Scientist: The target is a secreted bacterial protein, or possibly one domain of it, and the binder is a 75-residue minibinder.

Target sequence: MEMKVEHRTGSNLALEETELPMEQEGQSAKGAAAQDLNLSPAAFTTYYTWTANGVHPSVNFANANVKANSRVFLNISEYGATAQDRFIGAARMAVYNIAPYNGGFRAWVEISWGSPLKVRFDVFVDP

Starting binder: QDDFTVKEKYLARQEFEGGYADIYLRTVERKGKTNRSIKLSIYKNGKYSTYIYSSGKIESVEEAKLFAEAIAEFI

Where does the binder sit?

Colleague: It lies against the target's β-strands. Its first and fourth strands pair with separate target strands, and its helix covers a patch around target F73 and F124. Every structure and binding outcome here is a computational prediction, and none comes from an assay.

Scientist: The first swap in the binder is F4P. What does F4 touch?

Colleague: F4, in the first strand, makes a backbone hydrogen bond with target R8 and rests against R8, Y96 and W108. With proline, predicted binding is weaker, and no reliable pose emerges. Proline lacks both a backbone NH and an aromatic ring, so pairing and packing probably suffer together.

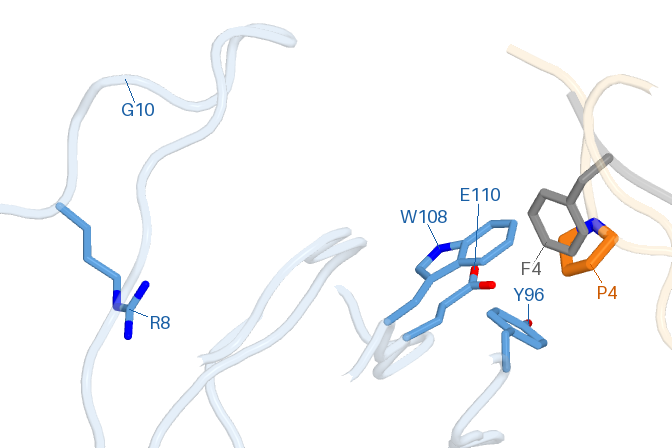
F4P, with the old side chain in gray, the new one in orange, and target R8, G10, Y96, W108 and E110 in blue. Dashes in these pictures mark polar contacts in a single prediction; a bond that most other predictions lack is treated as absent in the text.

Scientist: What about N35E, in the third strand?

Colleague: N35 lies against target N97 and hydrogen-bonds to it. This design comes out behind in the prediction and cannot be placed with confidence. A longer, charged side chain with no hydrogen-bond donor may suit that neutral amide less well.

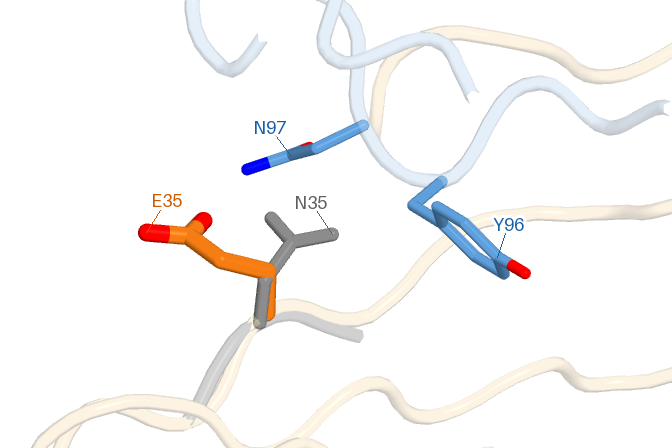
N35E beside target Y96 and N97.

Scientist: And V6M, back in the first strand?

Colleague: V6 pairs its backbone with target E6 and touches target Y96. Computed binding goes down, leaving the pose uncertain. Valine's compact, branched shape favors strands, and flexible methionine may be too long for this spot.

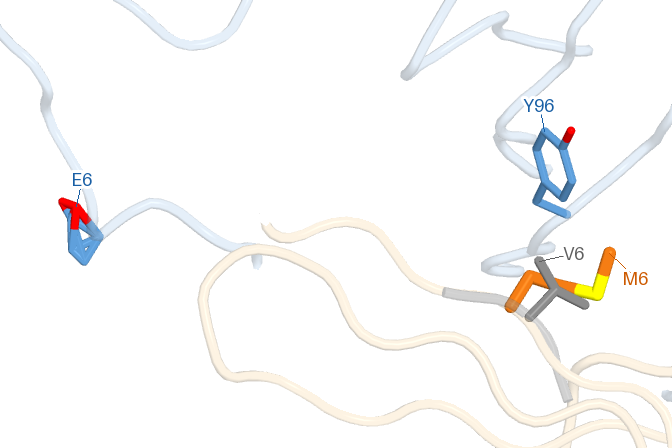
V6M near target E6 and Y96.

Scientist: How does F4Y fare?

Colleague: It adds a hydroxyl to the ring that meets target R8, Y96 and W108. Predicted binding is much weaker. There is no dependable pose to inspect, but the hydroxyl may crowd the site or be buried without a partner. An aromatic ring alone does not seem to be enough.

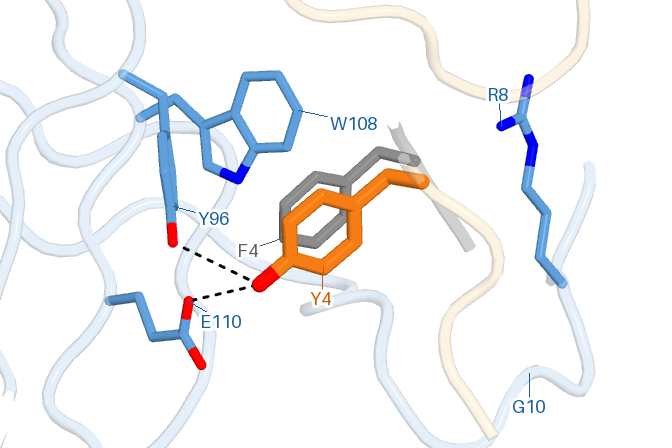
F4Y among target R8, Y96, W108 and E110.

Scientist: What does S49G do?

Colleague: S49 is in the fourth strand and has no persistent contact with the target. The swap is expected to reduce affinity greatly, and the binder's placement becomes unclear. Contacts don't explain this, although glycine's flexibility could loosen the strand.

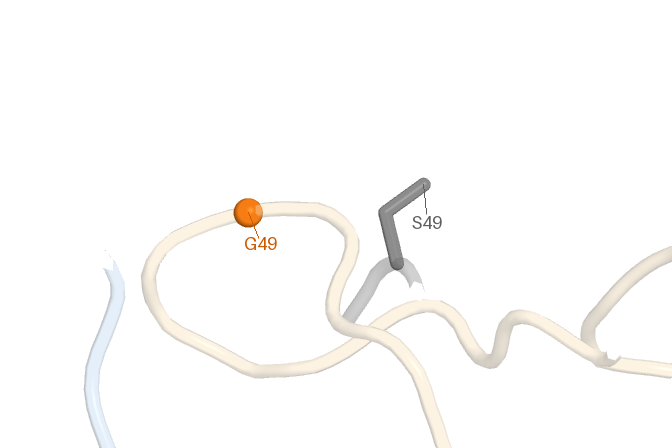
S49G laid onto the earlier design's pose, with no target residue close enough to draw.

Scientist: And S54V, in the loop after that strand?

Colleague: S54 leans on target F73. The design comes out far behind in the prediction, without a trustworthy pose. Valine might suit an aromatic neighbor in principle, but this loop may need serine's small size or its hydroxyl.

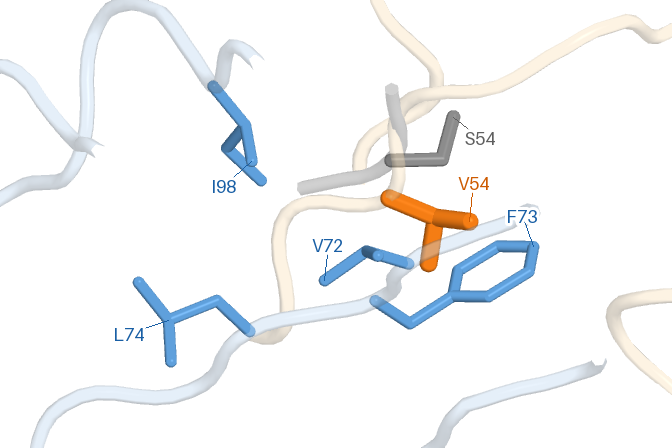
S54V laid onto the earlier design's pose, beside target V72, F73, L74 and I98.

Scientist: What happens with R30E?

Colleague: R30, in the second strand, lies against target W108. The charge reversal is predicted to be harmful, and no clear bound arrangement appears. Arginine can interact favorably with the face of a tryptophan ring, an attraction glutamate would likely lose. The starting binder is still the running best.

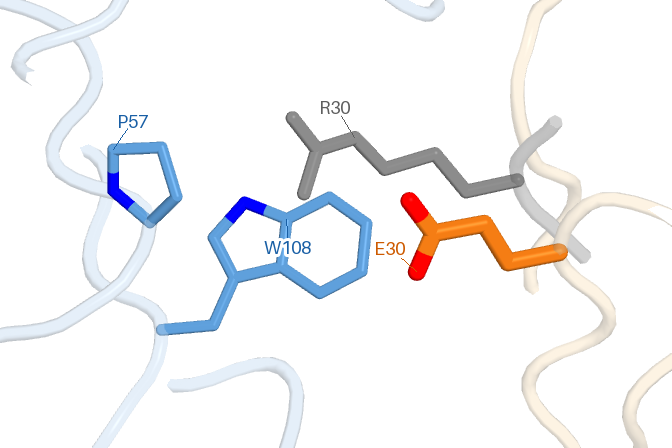
R30E near target P57 and W108.

Scientist: How about Y53A, in the fourth strand?

Colleague: Y53 pairs its backbone with target L74 and contacts target V95. Predicted binding is stronger with alanine, so this becomes the running best. A53 now touches target F73. Binder Y51 gains contacts with target F73 and L74, binder I52 leaves F73, and the backbone hydrogen bond to target N75 passes from binder Y51 to T50. Removing the large ring seems to let the strand slide by one residue into a better fit.

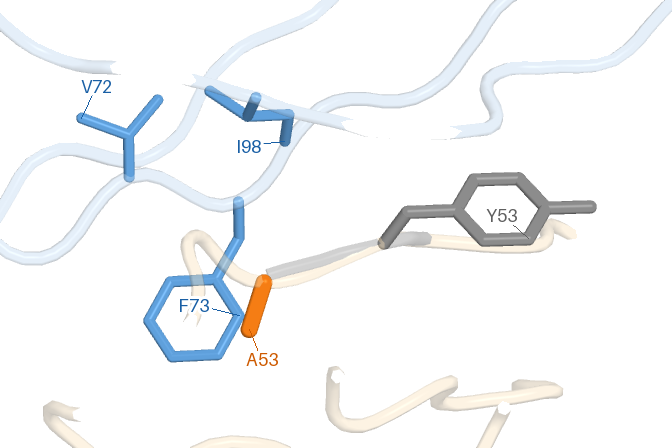
Y53A, with the old binder laid onto the new pose, near target V72, F73 and I98.

Scientist: With that alanine carried forward, what does A53M do?

Colleague: A53 contacts only target F73. Methionine is predicted to be harmless but brings no clear gain, so alanine stays. M53 keeps F73 and also reaches target R71, suggesting room for a flexible chain but little reward for the extra contact.

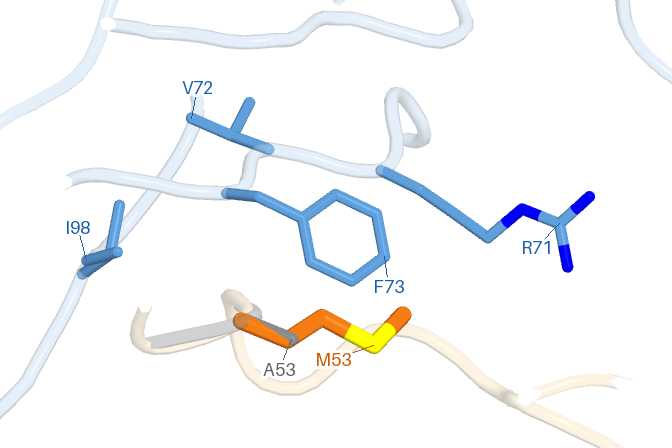
A53M beside target R71, V72, F73 and I98.

Scientist: And D2A, at the start of the first strand?

Colleague: D2 makes a backbone hydrogen bond with target G10. Computed binding goes down. A2 has no lasting target contact, and the hydrogen bonds from binder D3 to target T9 and binder T5 to target H7 also disappear. Alanine could make the same backbone bond, so the effect is probably indirect, perhaps a fraying of the strand's end.

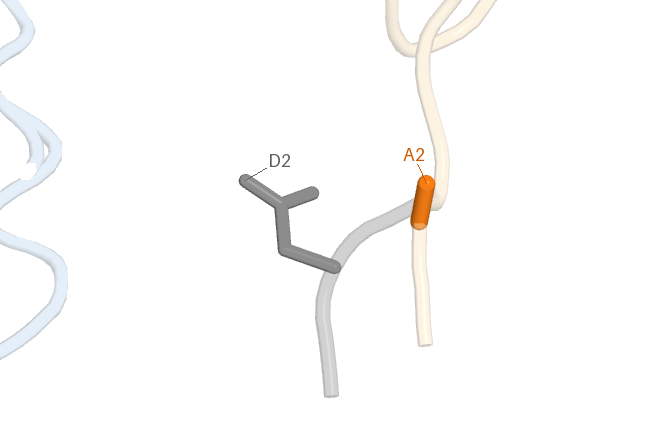
D2A, with the old binder laid onto the new pose and no target residue close enough to draw.

Scientist: What about A53W?

Colleague: It replaces the methyl group next to target F73 with a double ring. The design falls far behind in the prediction, and its pose is unresolved. Since methionine is tolerated and tyrosine does less well than alanine, rigid bulk is the likely problem.

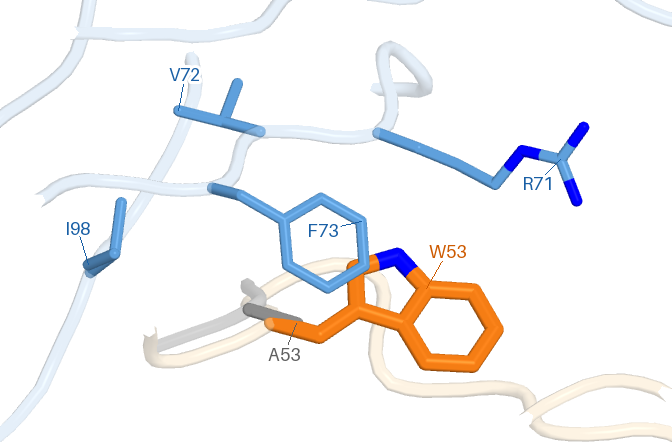
A53W near target R71, V72, F73 and I98.

Scientist: In the helix, what does E63L do?

Colleague: E63 forms a salt bridge with target R71. Computed binding is about unchanged, and the running best keeps glutamate. L63 only grazes R71. Elsewhere, binder D2 gains target L13, binder F67 trades target L37 for D126, and binder L66 loses target D36. The salt bridge may contribute little, or these shifts may offset its loss.

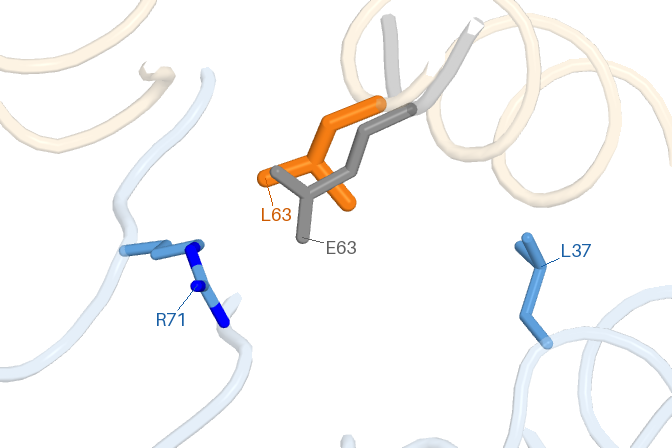
E63L beside target L37 and R71.

Scientist: And I71L, further along the helix?

Colleague: I71 sits against target F73 and F124. The swap is expected to reduce affinity. Leucine touches the same rings, so the contacts don't account for the difference. Its different branching may fit them less snugly.

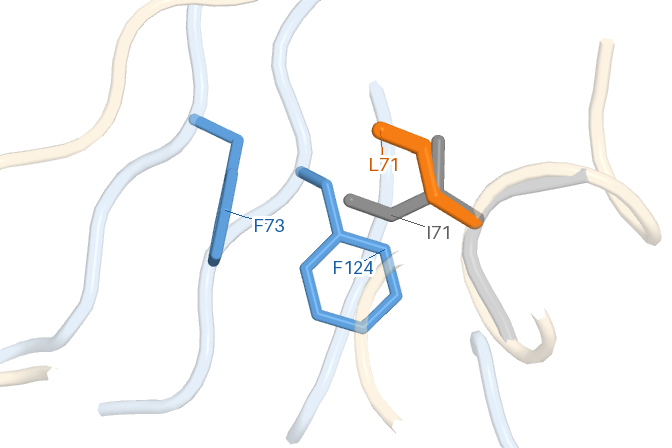
I71L against target F73 and F124.

Scientist: How does F67Y fare?

Colleague: F67, also in the helix, nestles among target L37, L39, R71, F73 and F124. This design comes out far ahead in the prediction and becomes the running best. Y67 keeps those neighbors and adds a hydrogen bond to target D126, which probably explains much of the gain: the ring stays packed while its hydroxyl finds a carboxylate. Binder S55 also gains a backbone bond with target I98, and binder D2 and I58 reach target L13 and R71 respectively, though binder N35 loses its hydrogen bond to target N97.

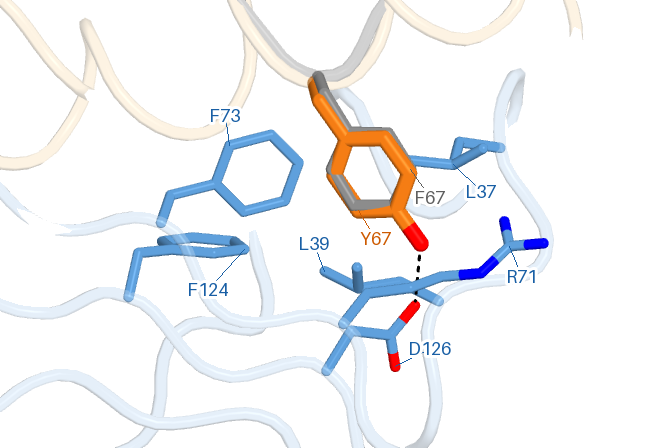
F67Y among target L37, L39, R71, F73, F124 and D126.

Scientist: On top of Y53A/F67Y, what does K33V do?

Colleague: K33, in the third strand, makes no consistent target contact. Predicted binding is weaker. V33 just brushes target S11 and the pose shifts, with binder Q1 losing target T9 and binder D2 losing target G10 and L13. The cost may come from dislodging the tip of the first strand.

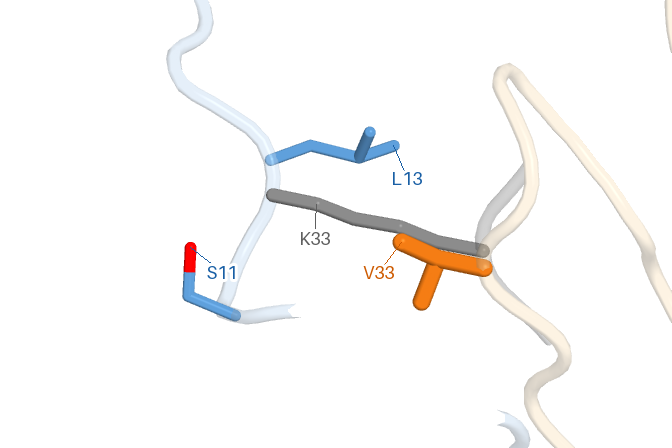
K33V, with the old binder laid onto the new pose, near target S11 and L13.

Scientist: And F4E?

Colleague: F4 still pairs with target R8 and rests against R8, Y96 and W108. Computed binding goes down sharply. Of those partners E4 keeps only W108, and its negative charge sits near that of target E110. Binder Q1 and D2 lose their contacts, although binder E69 gains target A33. Lost aromatic packing and charge repulsion probably act together.

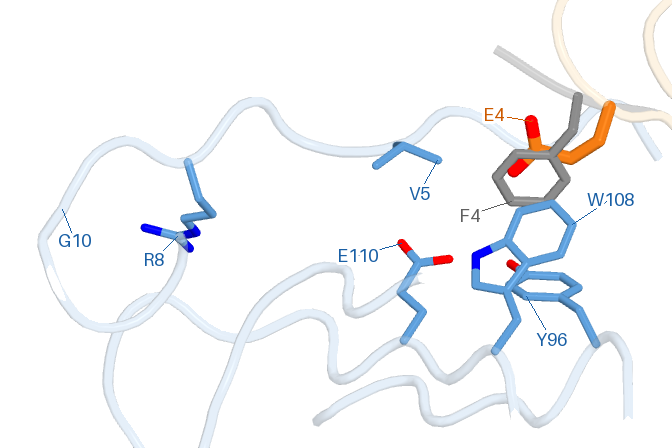
F4E among target R8, Y96, W108 and E110.

Scientist: Which design is best overall?

Colleague: Y53A/F67Y, which has a confidently modelled interface and far stronger predicted binding than the start.

Final binder: QDDFTVKEKYLARQEFEGGYADIYLRTVERKGKTNRSIKLSIYKNGKYSTYIASSGKIESVEEAKLYAEAIAEFI

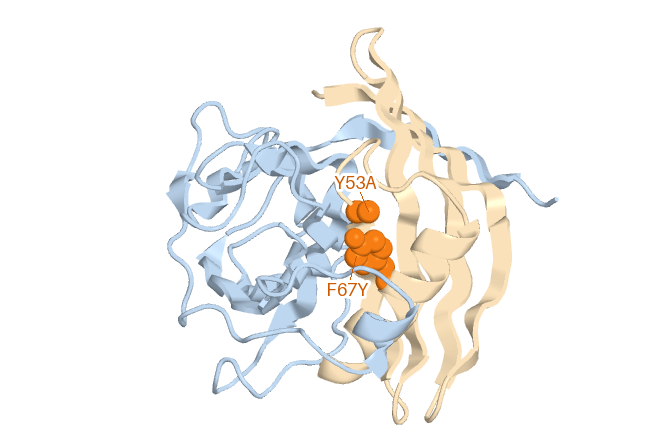
The whole final complex, with the target in pale blue, the binder in pale orange, and the Y53A/F67Y side chains as orange spheres.

Scientist: So what does this target want from a binder?

Colleague: The predictions favor backbone pairing along two target stretches, E2 to G10 and V72 to L74, supported by well-fitted side chains. In the binder's first strand, they prefer phenylalanine at 4 against target Y96 and W108, compact valine at 6, and aspartate at 2. Binder R30 by target W108 and binder N35 by target N97 both do better than glutamate.

Around target F73 and F124, they favor tyrosine at binder position 67, where it can reach target D126, and isoleucine at 71. Position 53 suits a small or flexible side chain and 54 suits serine, while the salt bridge from 63 appears optional.

They disfavor large rings at 53, valine at 54, and proline, tyrosine or glutamate at 4. An added hydroxyl is favored at 67, where it has a partner, but strongly disfavored at 4. Glycine at 49 and valine at 33 are also best avoided, since even positions without steady target contacts can affect predicted binding.